# A nanobody against a winged helix DNA-binding protein

The starting design was a 125-residue nanobody set against the strands and adjoining loops of its target, a winged helix DNA-binding domain-containing protein. All structures and effects described here are model predictions, plausible but unverified by experiment.

Target sequence: MTPAEPAPAPAAPDAAGLTHPRRDLDELLTHAVRFSVVAALSGVLKAEFGAVRDSVEVTTPMLSKQVALLEKAGYVEVEKGRVGRRPCTWISLSPEGSAAYARHVAALRAIAGLDH

Starting design: EVQLVESGGGVVQPGGSLRLSCAASGFTLSDHSMYWYRQAAGIERELIASILTSGSTHYVDSVKGRFTISRDNSENTMYLQMNSLRAEDTGLYYCAKVDDSAGGIIRPYGGGLYWGQGTLVTVSS

Numbering is sequential along each chain, with no antibody scheme, and residues belong to the binder unless assigned to the target.

In CDR1, Asp31 lay against target Arg82, Ser33 hydrogen-bonded to target Glu79, and Tyr35 rested on target Leu45 while hydrogen-bonding to target Lys46. In CDR2, Leu52 and Thr53 met target Glu79. CDR3 paired backbone to backbone with the target through Gly104 and Ile106, while Val98 and Ile106 leaned on target Trp90, and Ile105 and Pro108 on target Val44.

Each mutant was compared with its parent, the best design up to that point.

## The rim and the paired backbone

Predicted binding after H58L was about unchanged, so the starting design remained the parent. His58 had only grazed target Glu77, which suggests there was little to lose. Leucine found no lasting partner, although framework Leu47 gained contact with target Leu45.

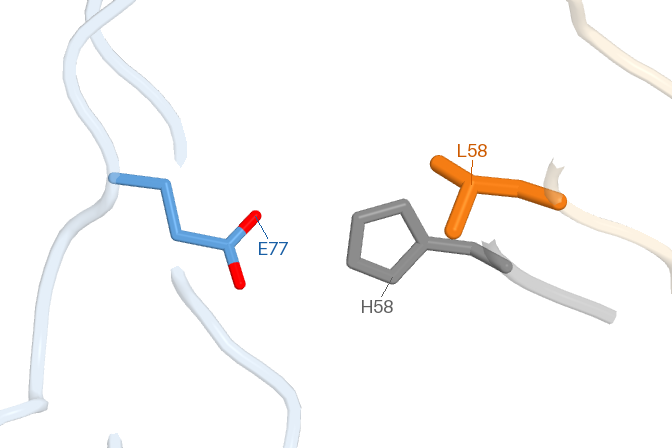
H58L beside target Glu77, with the old side chain gray, the new one orange and the target blue. Here and below, any dashes link polar atoms that lie close in one sampled model; the text follows the consensus of the predictions, so the two can differ.

With Y35R+I106P, modelled binding was far worse than the parent's, and no reliable pose emerged. Both original residues had held target Leu45 and Lys46. Proline lacks the amide hydrogen used in backbone pairing, and arginine brings positive charge toward a lysine, so either could be responsible.

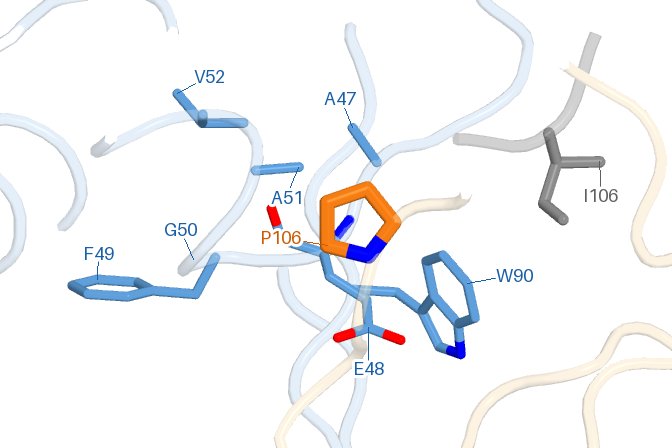
I106P laid onto the parent's pose, near target Ala47, Glu48 and Trp90.

Through G103W alone, predicted affinity fell steeply. Gly103 had skimmed target Glu48 and Trp90, whereas the mutant could not be placed with confidence. The loop probably needs glycine's small size or backbone freedom here.

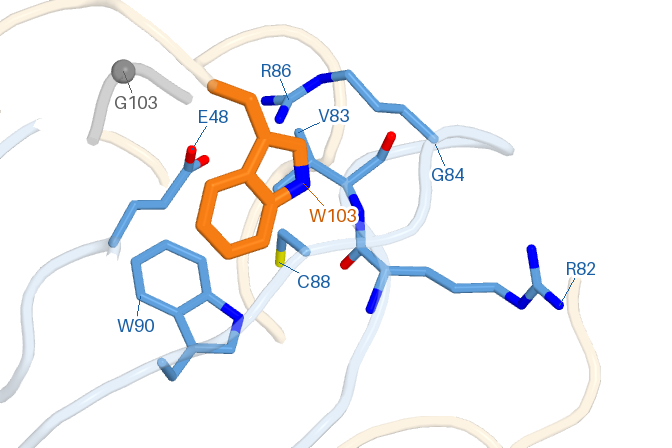
G103W overlaid on the parent's pose, among target Glu48, Arg82 and Trp90.

## Around target Trp90 and its neighboring strand

With D31H+D100W, the complex was expected to form far less readily. The aspartates had touched target Arg82 and Gly84, respectively, and no dependable arrangement replaced those contacts. Removing negative charge near an arginine and adding bulk are both plausible causes.

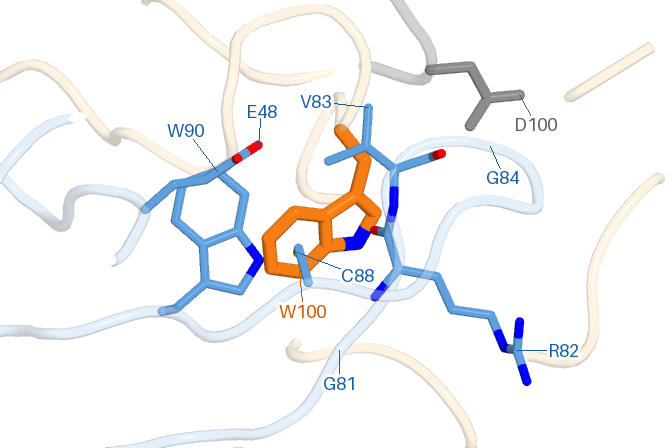
D100W on the parent's pose, with target Arg82, Gly84 and Trp90.

Mutant V98K+A102D was modelled as a severely compromised binder, with an uncertain pose. Val98 had packed against target Trp90, and Ala102 had brushed target Val83. Both substitutions put charge beside nonpolar groups, where shedding water may be costly.

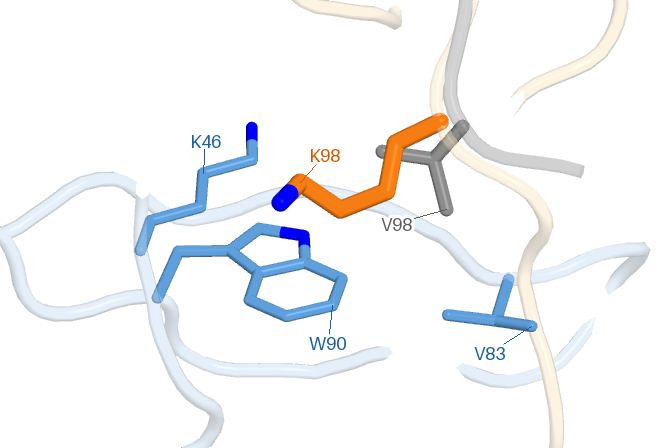
V98K superimposed on the parent's pose, beside target Lys46, Val83 and Trp90.

Computed binding after I105Q+I106L was greatly reduced, leaving no trustworthy placement. Glutamine made the side chain facing target Val44 polar, while leucine moved the branch point of the one facing target Leu45, Lys46 and Trp90. Their effects could not be separated.

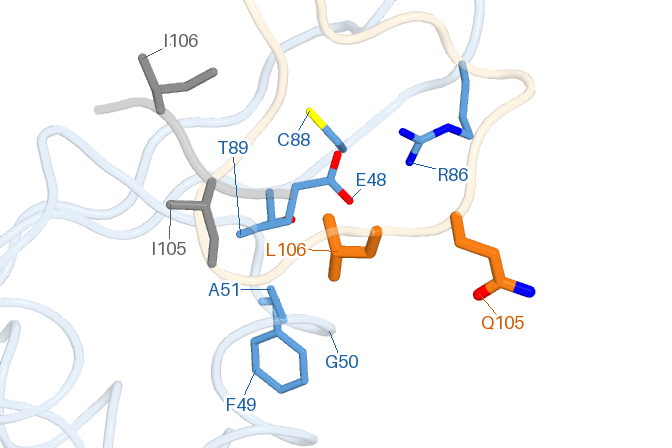
I105Q+I106L laid onto the parent's pose, near target Glu48, Phe49 and Cys88.

Predicted binding of V98H+I106W was worse than the parent's. Trp106 kept the backbone bonds but stopped packing against target Leu45, and His98 lost valine's contact with target Trp90. CDR2 gained contacts with target Glu77, Glu79 and Ser94. These apparently did not offset the losses, which included the hydrogen bonds from Tyr35 to target Lys46 and Thr53 to target Lys80.

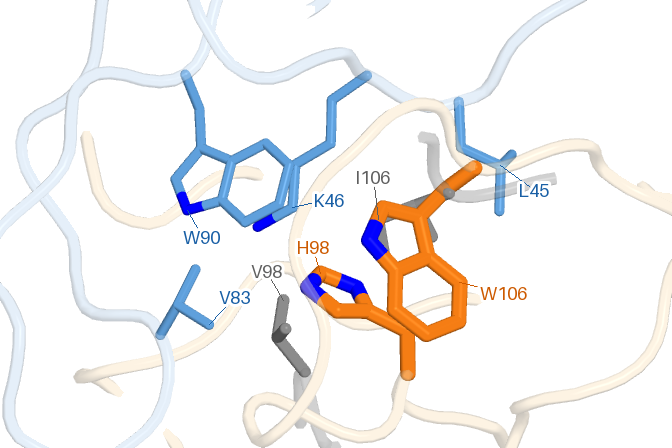
V98H+I106W with target Leu45, Lys46, Val83 and Trp90.

T53R sent the expected affinity sharply down. Thr53 had hydrogen-bonded to target Glu79 and the backbone of target Lys80, and the mutant had no convincing pose. A long arginine probably cannot reproduce threonine's close approach to this strand.

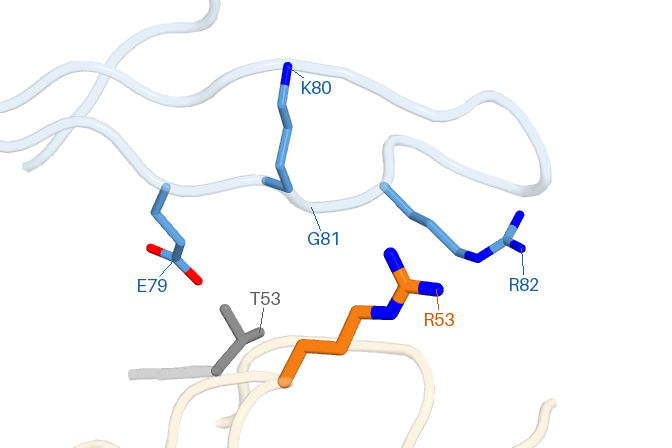
T53R beside target Glu79 through Arg82.

With H58A+D100H, the complex was predicted to form much less readily, and its geometry was unresolved. Since His58 had already tolerated leucine, suspicion falls on losing Asp100 beside target Gly84, though this pair did not isolate it.

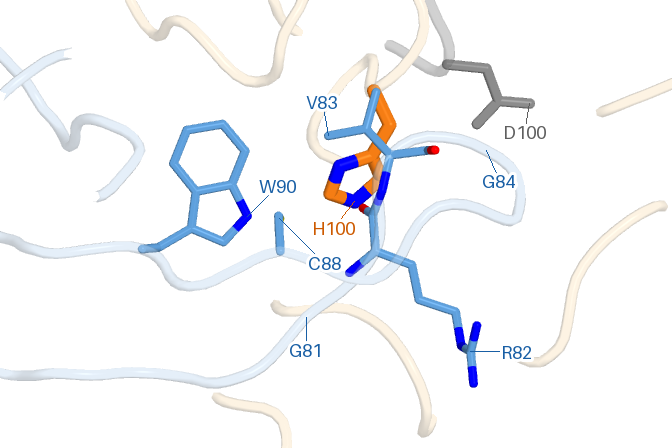
D100H overlaid on the parent's pose, near target Val83, Gly84 and Trp90.

## The target's glutamates and its Leu45 loop

Mutant L52F+H58K behaved in the model as an improved binder and became the parent. Phe52 preserved leucine's packing against target Glu79, while Lys58 turned a glancing contact with target Glu77 into a salt bridge. Pro108 also reached target Leu45. A long, positive side chain suits this acidic patch, but phenylalanine may share the credit.

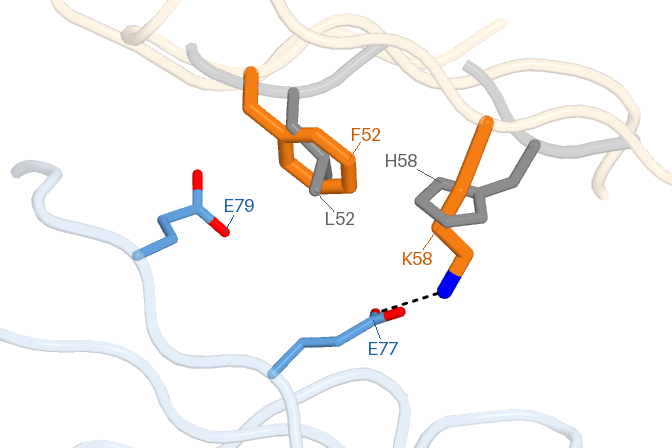
L52F+H58K with target Glu77 and Glu79.

Predicted binding after I106R+R107A dropped heavily, with no secure pose. Arginine put a charge where Ile106 had fitted against target Leu45, Lys46 and Trp90, probably a poor match. Arg107 had only lightly met target Gly43 through Leu45, but its removal may also have mattered.

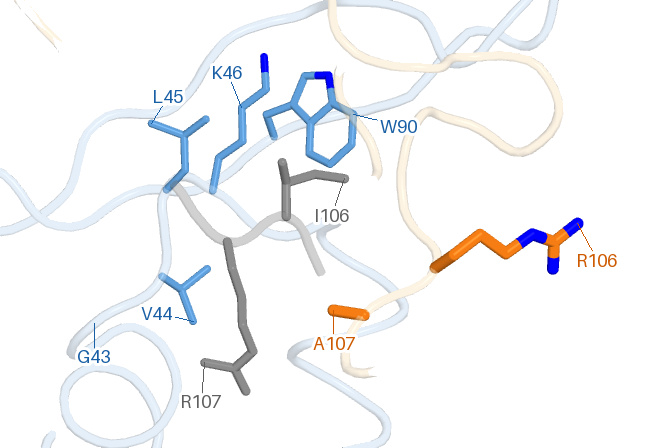
I106R+R107A on the parent's pose, beside target Gly43 through Lys46 and Trp90.

Computed binding with D100N was far weaker than the parent's, and the mutant could not be positioned reliably. Asparagine is about aspartate's size but neutral, which points to a role for the charge. The parent's simple packing against target Gly84 did not explain so large an effect.

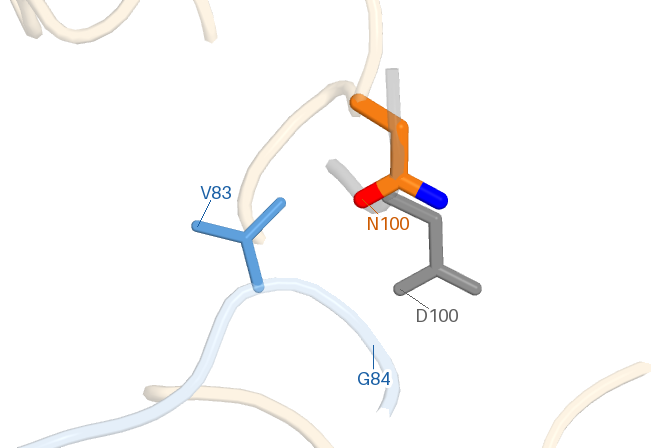
D100N beside target Val83 and Gly84.

Through Y35V, modelled affinity fell a long way and the pose became uncertain. Valine has neither the ring that covered target Leu45 nor the hydroxyl available to target Lys46, so it probably left a gap.

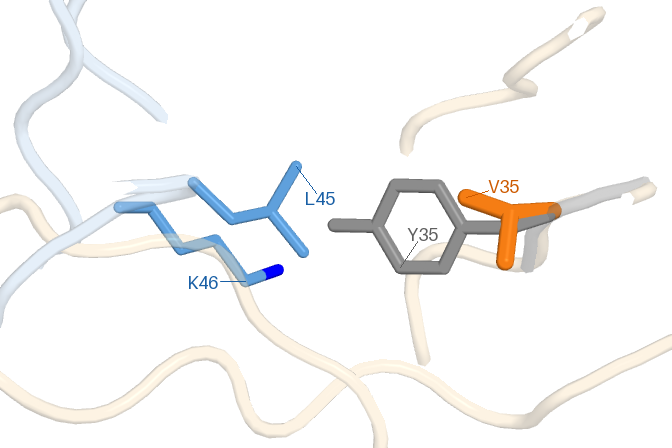
Y35V laid onto the parent's pose, with target Leu45 and Lys46.

## Along CDR3 and across to CDR1

With D99S+Y109N, the complex was expected to form more readily, and both substitutions were carried forward. Ser99, like the aspartate, merely brushed target Val83, and Asn109 gave up a faint contact with target Thr2. Asp100, however, gained a hydrogen bond to the backbone of target Gly84. The benefit may have been indirect, through the shape of CDR3.

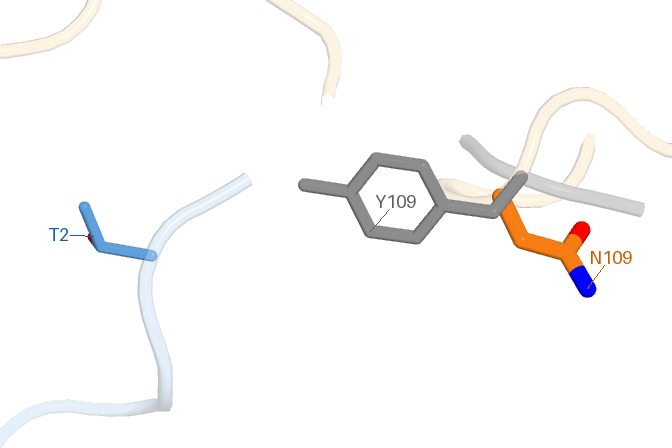
Y109N with target Thr2.

Mutant S33R+D100A was predicted to be a much poorer binder. Ser33 had hydrogen-bonded to target Glu79 and Asp100 to target Gly84, and neither replacement held a steady contact. The binder shifted, also losing interactions with target Lys46, Lys80 and Arg82. Placing arginine near a glutamate did not guarantee a salt bridge.

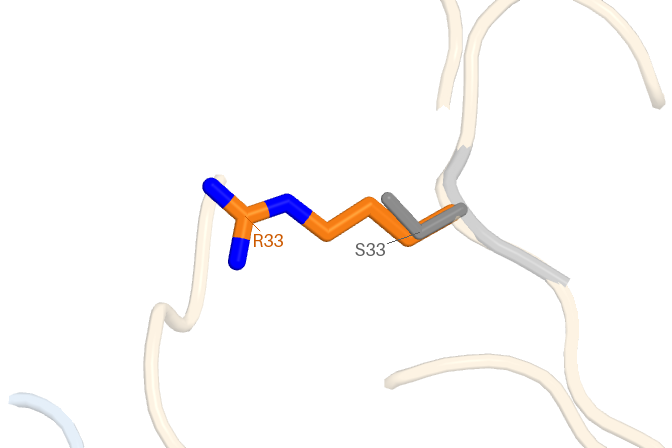
S33R with the parent laid onto the new pose, where no target residue is near enough to be drawn.

Modelled binding after I106Y improved, making this mutant the parent. Tyr106 retained the backbone bonds to target Leu45 and Lys46 but packed only against target Trp90. The pose shifted: Phe52 settled on target Glu77 and Ser92, and Ser33 added a backbone hydrogen bond to target Glu79. The bonds from Tyr35 to target Lys46 and Thr53 to target Lys80 disappeared, so the gain probably reflected the new seating as a whole.

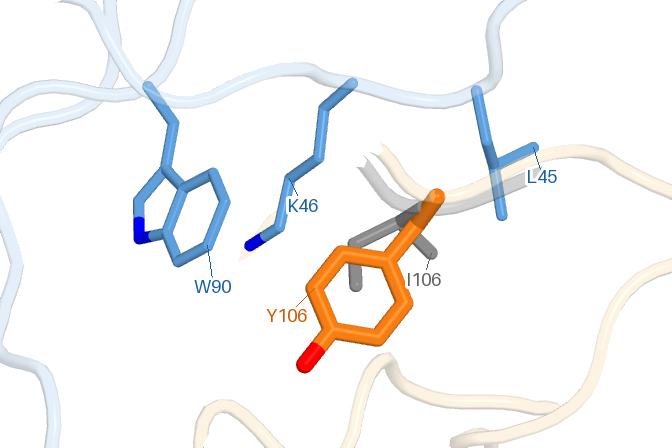
I106Y with target Leu45, Lys46 and Trp90.

Predicted binding of D100F+G104L was far below the parent's, without a credible pose. In the shifted parent, Asp100 formed a salt bridge with target Lys46 and touched target Trp90, while Gly104 bonded through its backbone to target Glu48. Phenylalanine removed the charge, and leucine may have crowded the backbone pairing.

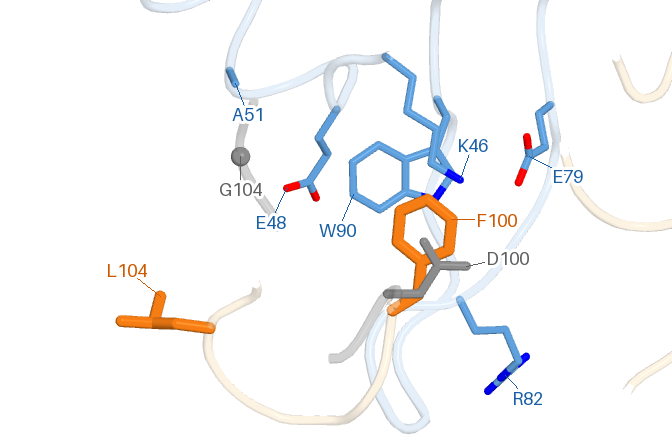
D100F+G104L overlaid on the parent's pose, near target Lys46, Glu48 and Trp90.

## The whole interface

The best design carried L52F+H58K+D99S+I106Y+Y109N and was predicted to bind far better than the start, with a confidently modelled interface.

Final design: EVQLVESGGGVVQPGGSLRLSCAASGFTLSDHSMYWYRQAAGIERELIASIFTSGSTKYVDSVKGRFTISRDNSENTMYLQMNSLRAEDTGLYYCAKVSDSAGGIYRPNGGGLYWGQGTLVTVSS

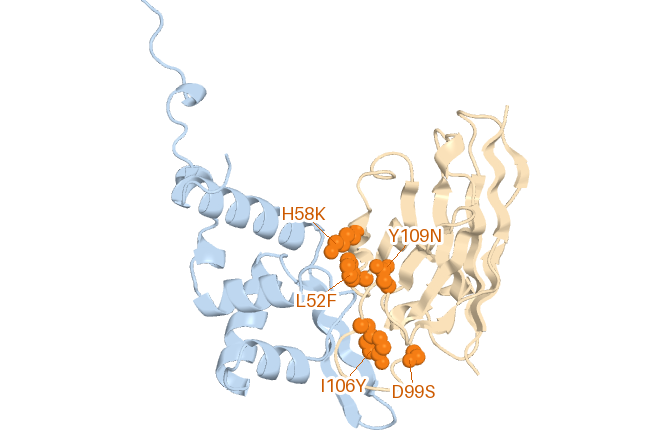
The final complex, with the target pale blue, the binder pale orange and side chains that differ from the start as orange spheres.

The predictions favor a CDR3 that pairs its backbone with target Leu45, Lys46 and Glu48, with glycines at 103 and 104 and tyrosine at 106 against target Trp90. Around it, they favor nonpolar or aromatic cover for target Val44 and Leu45, supplied by Tyr35, Leu47, Ile105, Pro108 and Leu113. Position 100 appears to need aspartate, despite its final proximity to target Glu79: every mutant lacking it fared far worse, even with asparagine.

Along the target's acidic strand, the predictions favor small hydroxyl-bearing residues at 33, 53, 54 and 56, together with Phe52 and Lys58. In the final pose, Ser54 and Ser56 bonded to target Glu77, while Lys58 had exchanged its salt bridge for hydrogen bonds to target Ser98 and the backbone of target Leu93. At the margins, Ser99 and Asn109 were favored as a pair.

Single substitutions argue against great bulk at 103, arginine at 53 and a short side chain at 35. Paired substitutions suggest, less firmly, avoiding arginine at 33, charged or polar residues at 98 and 105, and proline or arginine at 106.